# Tuning a nanobody against a beta/gamma crystallin

The starting design is a 123-residue nanobody set against a beta/gamma crystallin from Shimia gijangensis, whose sequence here may be just one domain. All structures and binding effects are computed from models rather than measured.

Target sequence: MDILPIVLDPPRSCQNGVFLCCKRQIRQKAETMKKLILLAGVLTVAGCSNPNTLQVTTAPATPEPREVFYAKNIVAAETANPNGAKFDDFKAYQLSNGDRVYCGQMNAMDEVGGYLGYQPFYIRRSGSTIKSVHYTEKSADFADKKCTEARNGGLMISPD

Starting nanobody: QVQLVESGGGLVQAGGSLRLSCAASGRSISGAYLAWFRQAPGKEREFVAAVKPDGGTDYADSVKGRFTISRDNAKNTVFLQMNSLKPEDTAVYYCAAFFIPPLPNVIEINEYWGQGTQVTVSS

Predicted structure:
């Protein structure tokens, strides 16, 4: 009996190393895209690409303590000194497609104990899977933009 | 199949001490983020303490200086030493383990929870 994985949302057998299951899902998506292209044939030869973005609505959500815990540790683990990271302004949003978004500020500690300055982070979670994560200075503009969109009630996402 | 089993809860007078234990089976905890959460009647579950794989610790402000989290990877067990207990510490205490792999573009989070153990602090 596996009480905790019932709360976590990974598909049971497919993600437990059934490589054929994951390959089948990938092949089925490709076949579906081909059928969609054929159905839209003459009008949408340019539609060979799937829509890569989806507009969703957002609502502020009270972050669950477990969400705060793992969101902070996900982004801190990638820094030079995870134990020294500081956090501010943590917010959660519920998306209309069922996803969750986490926003906030992280001040990472470098190898010698110096603080690099607060940078925005943005995390989008679909079930048990992280779909987007941005926490560095290089992606700070993206994280700021996405978190501002989420705060304002709407967000453009890639569903994959 | 990972299981977490808490023990060591009970009734204690204010000012007393308890030591909670959480035994893990089915997977080594040495790479896990281990934590204690608690939930008082009618309240949301709240964070209490955590110990990271590298040994770093974090505590809720309400328990700093009174509670100590520790891990024994050889025994696959996490502990919560609770000193100077107050009636406000009365809650069901839950052990949790989070396996957070390094970030690729997409990661899965594995989290596991115990069934909880009651701690009651009388005035």
């Amino acid at each position: 009996m596996d009480i905790l994985p019932i709360v976590l949302d990974p598909p049971r057998s497919c993600q437990n190393g059934v490589f054929l299951c994951c390959k089948r899902q990938i092949r089925q998506k490709a076949e579906t895209m081909k059928k969609l292209i054929l159905l839209a044939g003459v009008l949408t030869v340019a539609g060979c690409s799937n829509p890569n973005t989806l507009q969703v609505t957002t609502a502020p959500a009270t972050p669950e303590p477990r969400e705060v815990f793992y969101a902070k540790n996900i982004v801190a683990a990638e820094t030079a000194n995870p134990n020294g990271a500081k956090f501010d302004d943590f917010k959660a949003y519920q998306l209309s497609n069922g996803d969750r978004v986490y926003c906030g500020q992280m001040n990472a500690m470098d190898e010698v104990g110096g603080y690099l300055g607060y940078q925005p982070f943005y995390i989008r979670r679909s079930g048990s899977t992280i779909k987007s994560v941005h926490y560095t200075e290089k992606s700070a503009d993206f994280a700021d933009k996405k978190c501002t969109e989420a705060r304002n009630g709407g967000l453009m996402i890639s569903p994959d | 199949q990972v299981q977490l089993v808490e023990s060591g809860g009970g009734l204690v007078q204010a000012g007393g001490s308890l030591r909670l234990s959480c035994a893990a089976s089915g997977r080594s905890i040495s790479g896990a983020y281990l934590a204690w959460f608690r939930q008082a009647p009618g309240k949301e579950r709240e964070f209490v303490a955590a110990v990271k794989p590298d040994g770093g610790t974090d505590y809720a402000d309400s328990v700093k200086g009174r509670f100590t989290i520790s891990r024994d990877n050889a025994k696959n067990t996490v502990f919560l030493q609770m000193n100077s207990l107050k009636p406000e510490d009365t809650a069901v205490y839950y052990c949790a383990a989070f396996f957070i792999p390094p970030l690729p573009n997409v990661i899965e989070i594995n989290e596991y929870w115990g069934q909880g153990t009651q701690v009651t602090v009388s005035s």

Numbering runs sequentially along each chain, without an antibody scheme.

The nanobody sits across a helical face of the target. Its Y33, A35, F37, F47, A50 and F98 gather around target F69, while its E111 forms a salt bridge with target R66. In CDR3, I100, L103 and I109 lie against target I74, and the backbones of I107 and I109 hydrogen-bond to target I130 and S128, along a strand and the adjoining loop. From CDR2, K52 reaches target P82 and N83.

## 1. What does the polar CDR3 mutation L103→N do?

It is predicted to impair binding. The leucine rests on target I74, E78 and V133, and its backbone hydrogen-bonds to E78. Asparagine keeps no lasting contact, probably because a polar amide is a poor partner for the hydrocarbon of I74 and V133. The starting design remains the current lead.

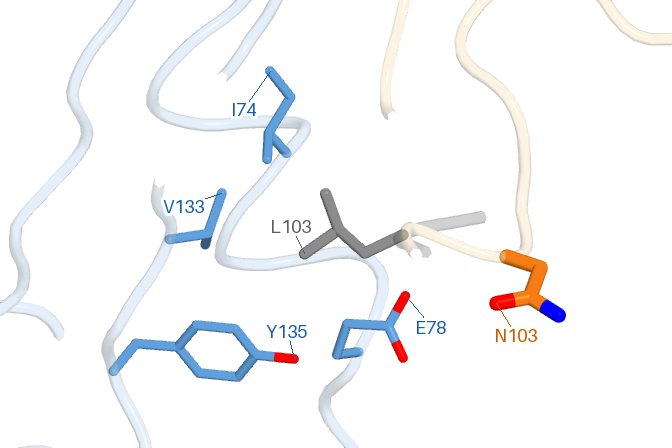
L103→N near target I74, E78 and V133, with the old side chain in gray, the new one in orange and target residues in blue. Throughout, dashed lines are the polar contacts of just the one model drawn; the text follows the consensus of the predictions, so the two can differ.

## 2. How does K52→S/P102→H/Y112→D fare?

This design is inferior by the score. In CDR2, S52 keeps the lysine's hydrogen bond to target N83 but loses the one to the P82 backbone. In CDR3, H102 hydrogen-bonds to target E78, which proline only grazes, and position 112 stays off the target. The nanobody's E108 also gains a hydrogen bond to target T129. These new bonds do not make a better design, and no single mutation can be blamed.

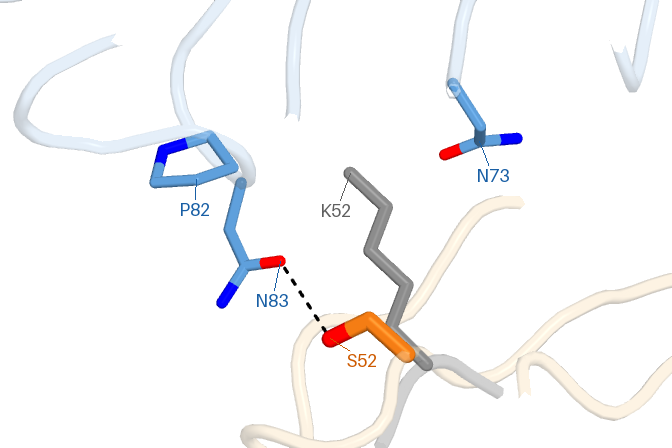
K52→S beside target N73, P82 and N83.

## 3. Does removing a CDR2 charge with D54→N matter?

Predicted binding is essentially unchanged. Aspartate and asparagine are similar in shape, and both merely brush target N83, so the charge seems to count for little here. The starting design stays in place.

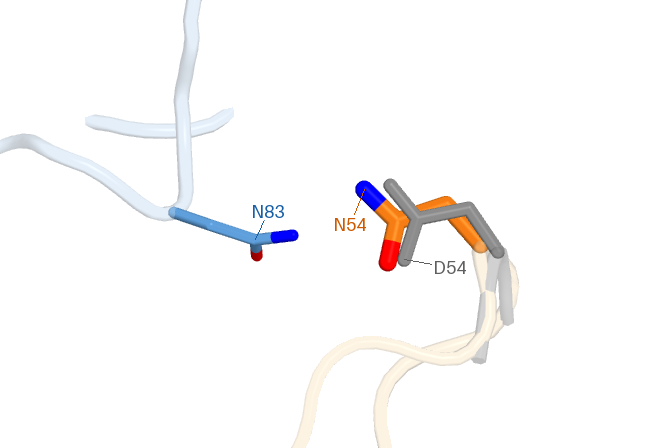
D54→N near target N83, with the old binder laid onto the new pose.

## 4. What comes of D54→T/L103→I/Y112→L?

The result is a predicted loss. T54 gives up a faint touch on target N83, and position 112 again makes no stable contact. I103 loses all of the leucine's hold on target I74, E78 and V133, although the E108 bond to target T129 appears again. Isoleucine is as nonpolar as leucine but branches closer to the backbone, so shape may matter at 103, though the accompanying mutations leave that uncertain.

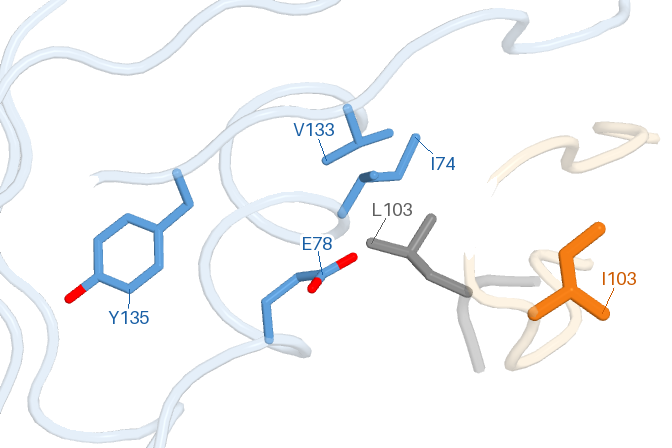
L103→I beside target I74, E78 and V133.

## 5. Can CDR3 take the more polar set I100→Y/L103→T/I109→D?

The combination is predicted to destabilize the complex severely, and no reliable pose emerges. All three original side chains lie against target I74, with I100 and I109 also touching Y70. Putting two hydroxyl groups and a charge there plausibly spoils a shared hydrophobic patch, but their separate effects are unknown.

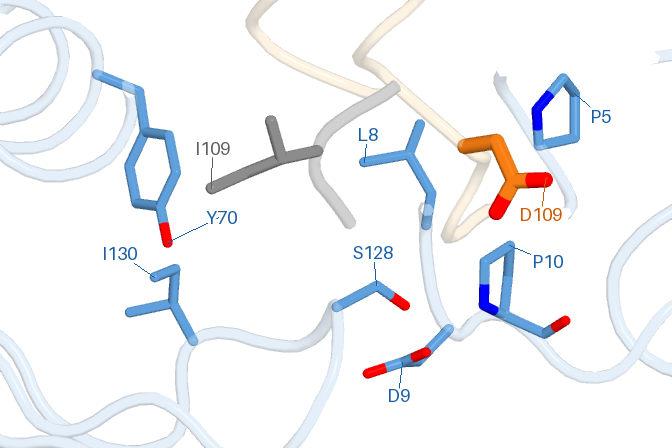
I109→D near target Y70, S128 and I130, with the variant laid onto the earlier design's pose.

## 6. What happens with D54→N/P102→R/N105→G?

Together they are predicted to improve binding. Where proline hardly meets target E78, R102 lies along it, forms a salt bridge with it and hydrogen-bonds to the target I74 backbone. G105 gives up the asparagine's slight contact with target I130 and K131, and N54 still only skims N83. Elsewhere in CDR3, E108 now rests on and hydrogen-bonds to target T129, while L103 stops leaning on E78.

Since D54→N is neutral alone, the gain probably comes from CDR3. Pairing opposite charges is an appealing explanation, but the glycine may contribute too. All three mutations are carried forward in the current lead.

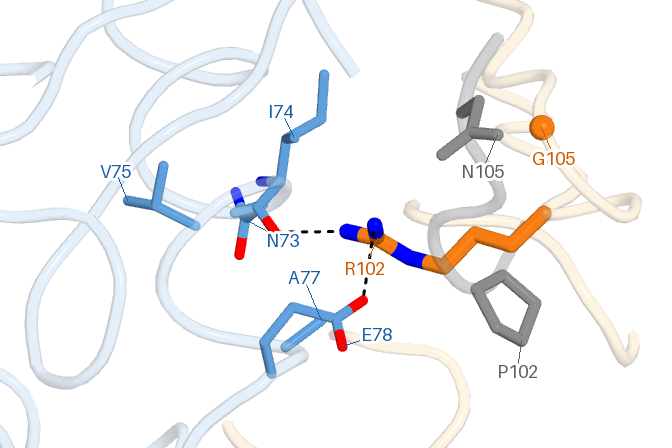
P102→R and N105→G, with target I74, A77 and E78 among the residues drawn.

## 7. Does proline fit CDR3 in I100→P?

A large loss is predicted, and the model cannot place the nanobody with confidence. In the current lead, I100 presses against target I74. Proline shortens that nonpolar reach, removes a backbone NH and restricts the chain, so it may disturb both the contact and the loop's shape.

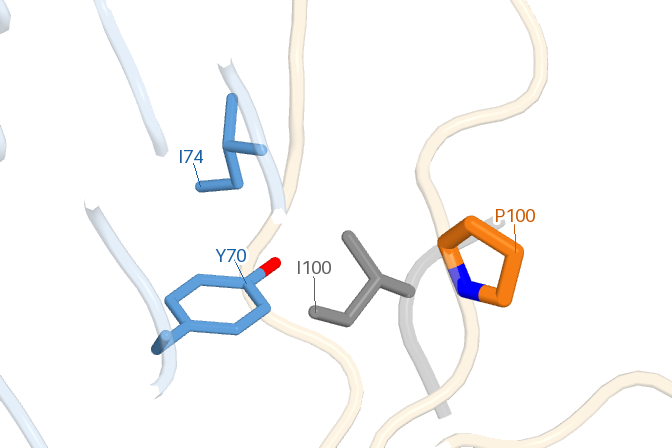
I100→P beside target Y70 and I74.

## 8. How does the isomer swap I109→L turn out?

It is predicted to diminish binding. Leucine keeps the contacts with target Y70 and I130 and the backbone bond to S128, and now also rests on S128, but it loses I74. The nanobody's I107 slips off I74 too, and R102 moves its hydrogen bond from the I74 backbone to that of target A77. Isoleucine's branching apparently helps seat CDR3 around I74.

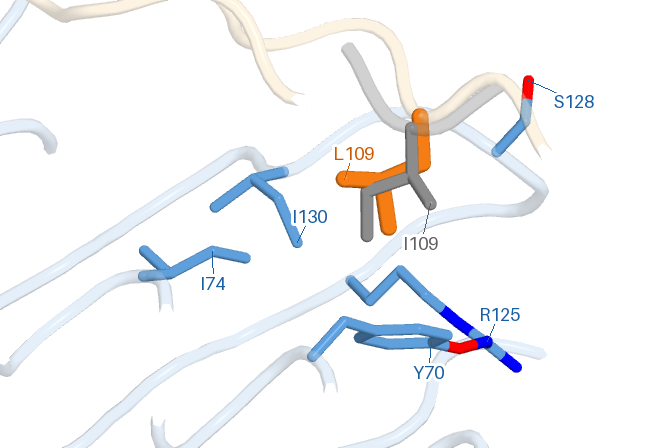
I109→L among target Y70, I74, S128 and I130.

## 9. What is the effect of trimming one carbon with I107→V?

The smaller residue is inferior by the score. In the current lead, I107 touches target I74 and I130 and pairs with the I130 backbone. Valine only grazes target S128, T129 and I130. The nanobody also loses R102's bond to the I74 backbone and E108's packing against T129. The extra carbon likely helps bridge helix and strand, steadying its neighbors.

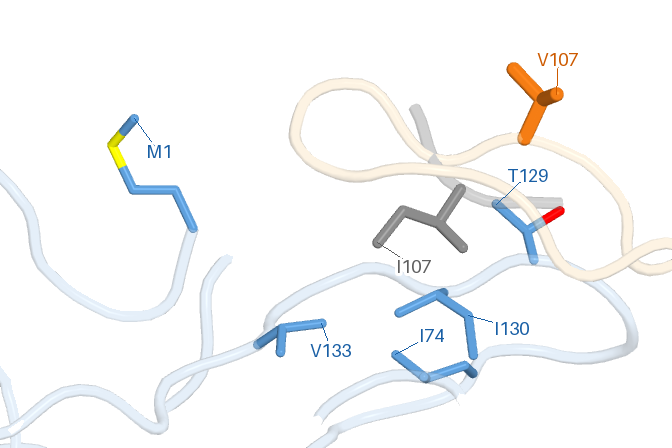
I107→V near target I74, T129 and I130.

## 10. And removing a CDR3 side chain with V106→G?

This is a predicted gain. Valine has no consistent target contact, and glycine only brushes target T129 and I130, so the larger changes lie elsewhere. The G105 backbone gains a hydrogen bond to target K131 and N54 gains one to target N83, while R102 loses its bond to the I74 backbone. Glycine allows backbone angles that valine resists, which may let the loop settle along the strand. The current lead now includes G106.

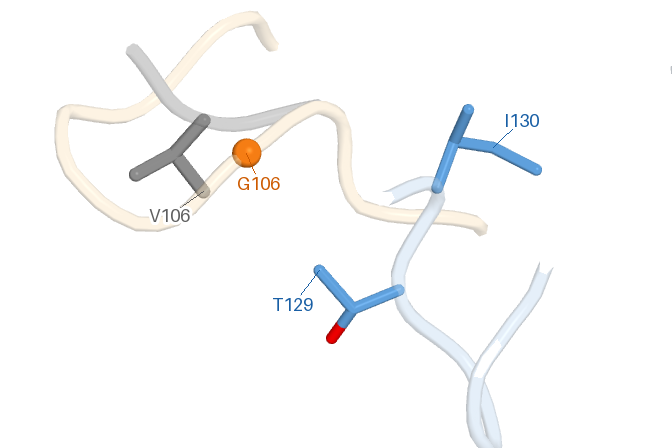
V106→G next to target T129 and I130.

## 11. Can an aliphatic side chain replace a CDR3 ring in F98→I?

The mutation is predicted to destabilize the complex. F98 contacts both F69 and Y70 on the target helix, whereas isoleucine reaches only F69. The G105 bond to target K131 disappears as well. A broad, flat ring seems better suited to covering two neighboring aromatics.

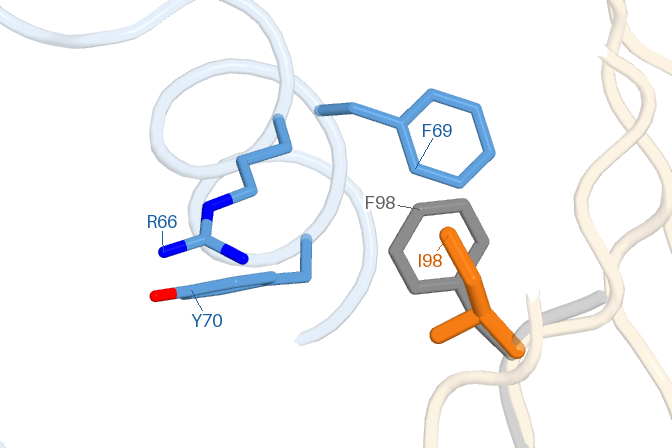
F98→I facing target R66, F69 and Y70.

## 12. Where does F98→D/I109→L/E111→W lead?

This design is far inferior by the score and has no dependable pose. It puts a charge where F98 meets target F69 and Y70, and removes the acid that pairs with target R66. It also repeats I109→L, already a predicted loss alone. Each change could hurt, and their shares cannot be separated.

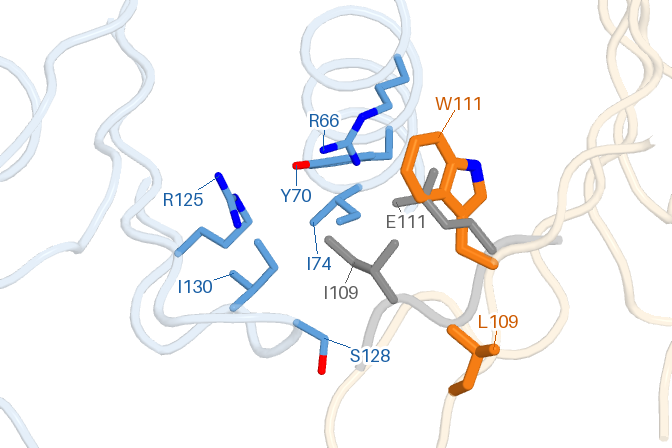
I109→L and E111→W near target R66, Y70 and I130, with the variant laid onto the earlier design's pose.

## 13. What does the nonpolar CDR2 mutation K52→L bring?

Predicted binding stays about the same. The lysine's hydrogen bond to target N83 gives way to light contact with N73 and N83, and the N54 and G105 bonds to the target also go. In exchange, the nanobody's T57 backbone bonds to N83, while R102 regains its I74 backbone bond and its packing on E78. These trades appear to cancel, suggesting that none of the lost bonds is indispensable. The current lead keeps K52.

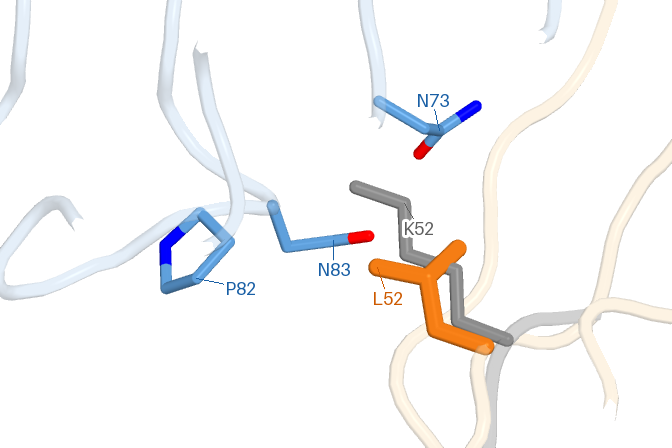
K52→L beside target N73, P82 and N83.

## 14. How does CDR3 respond to R102→F/I107→W/I109→Q?

The set is predicted to impair binding greatly, leaving no trustworthy pose. Phenylalanine cannot make the salt bridge to target E78. Tryptophan adds bulk and glutamine adds polarity where two isoleucines fit against target I74 and I130. Even subtle swaps at 107 and 109 are predicted losses, so these are plausible causes, though neither is isolated here.

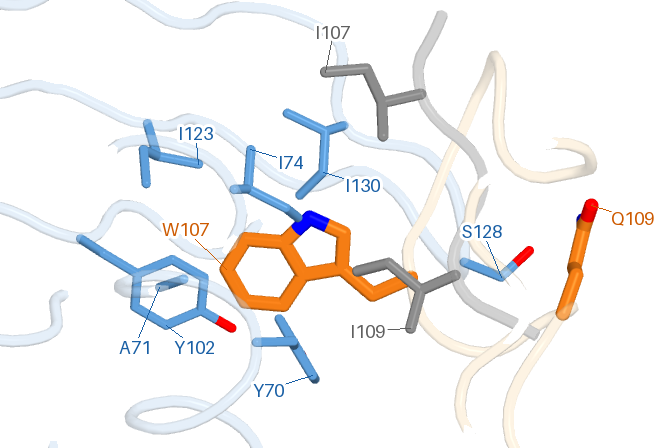
I107→W and I109→Q near target Y70, I74 and I130, with the variant laid onto the earlier design's pose.

## 15. What follows from adding a long CDR2 side chain with G56→R?

A predicted loss follows. Arginine lies against target N83, which glycine scarcely reaches, and F98 picks up contact with target R66. However, the hydrogen bonds from N54 to N83 and from G105 to target K131 vanish. Both also vanish in the neutral K52→L design, so the contacts do not fully explain the result.

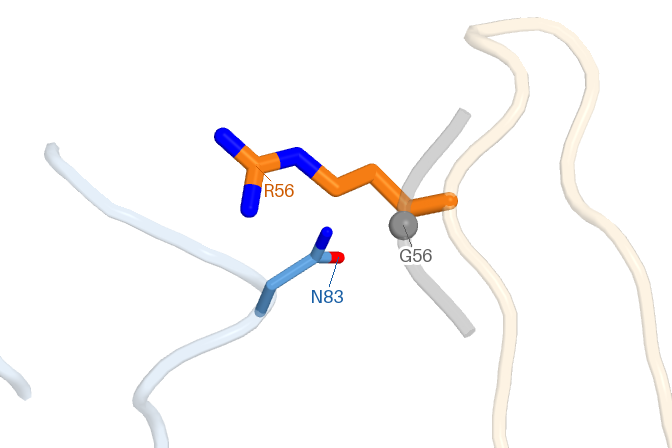
G56→R next to target N83.

## 16. What about the larger residues of A35→M/K52→Y/N54→H?

They are predicted to diminish binding sharply. M35 in CDR1 touches target F69, as alanine does. Y52 trades the hydrogen bond to target N83 for packing on F69 and N83, and H54 loses its hold on N83. F98 gains target R66, but framework F37 comes off F69 and G105 loses target K131. Crowding around F69 is a reasonable guess, with no one mutation singled out.

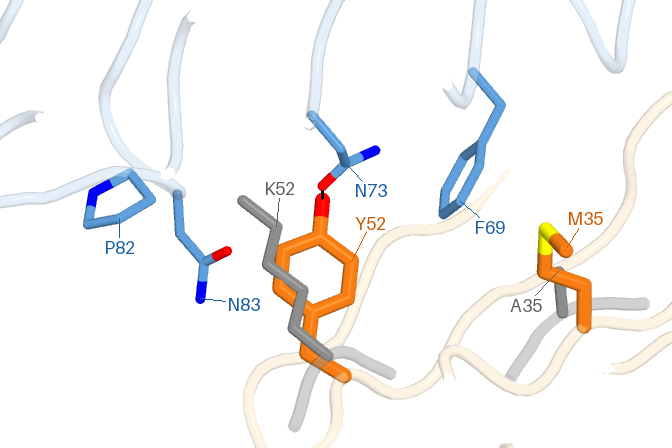
K52→Y and A35→M around target F69, N73, P82 and N83.

## 17. How does a bigger CDR1 ring, Y33→W, compare?

Tryptophan is predicted to impair binding. It meets the same target residues as tyrosine, F69 and N73, while N54 loses its hydrogen bond to target N83. The larger ring may nudge CDR2, but the contacts offer only a partial explanation. Y33 stays.

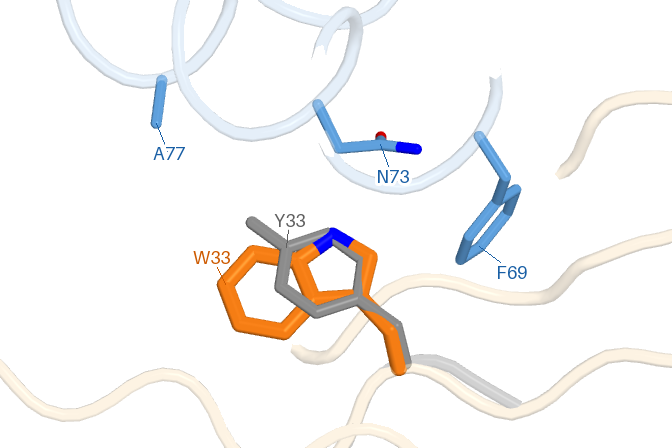
Y33→W against target F69, N73 and A77.

## The best design and what the target wants

Design 10 is the best overall, carrying D54→N/P102→R/N105→G/V106→G. It is far superior to the start by the score, and its interface is modelled with confidence.

Final nanobody: QVQLVESGGGLVQAGGSLRLSCAASGRSISGAYLAWFRQAPGKEREFVAAVKPNGGTDYADSVKGRFTISRDNAKNTVFLQMNSLKPEDTAVYYCAAFFIPRLPGGIEINEYWGQGTQVTVSS

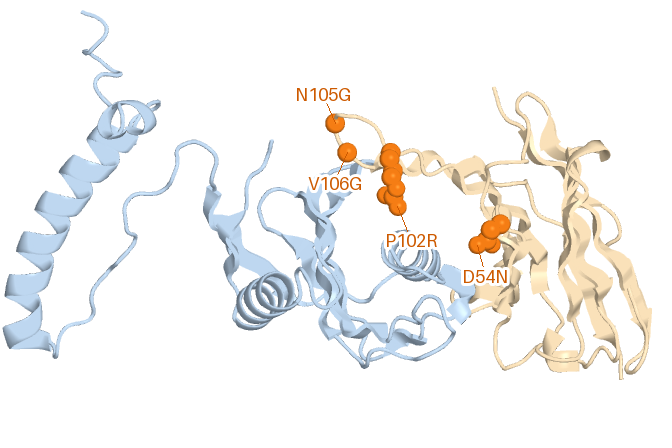
The whole final complex, with the target in pale blue, the nanobody in pale orange and the side chains that differ from the start as orange spheres.

The predictions favor a closely fitted nonpolar surface over the target helix. Around target F69, that means the nanobody's Y33, A35, F37, F47 and A50, with an aromatic F98 that also covers Y70. Target I74 is best served by isoleucines at 100, 107 and 109, the last two also reaching I130 and making backbone bonds to I130 and S128. Leucine is favored at 103 on the starting design, though it is not among the final design's steady contacts.

Around this core, the favored design pairs E111 with target R66 and R102 with target E78, and uses E108 to hydrogen-bond to S128 and T129. Glycine is preferred to valine at 106, beside a G105 whose backbone reaches target K131. Near target N83 there is some latitude, with lysine or leucine at 52 and aspartate or asparagine at 54 scoring alike.

The predictions argue against proline at 100, arginine at 56, polar replacements in the hydrophobic patch and extra bulk around target F69. Even conservative swaps at 107 and 109 are disfavored, so side-chain shape deserves as much attention as hydrophobicity.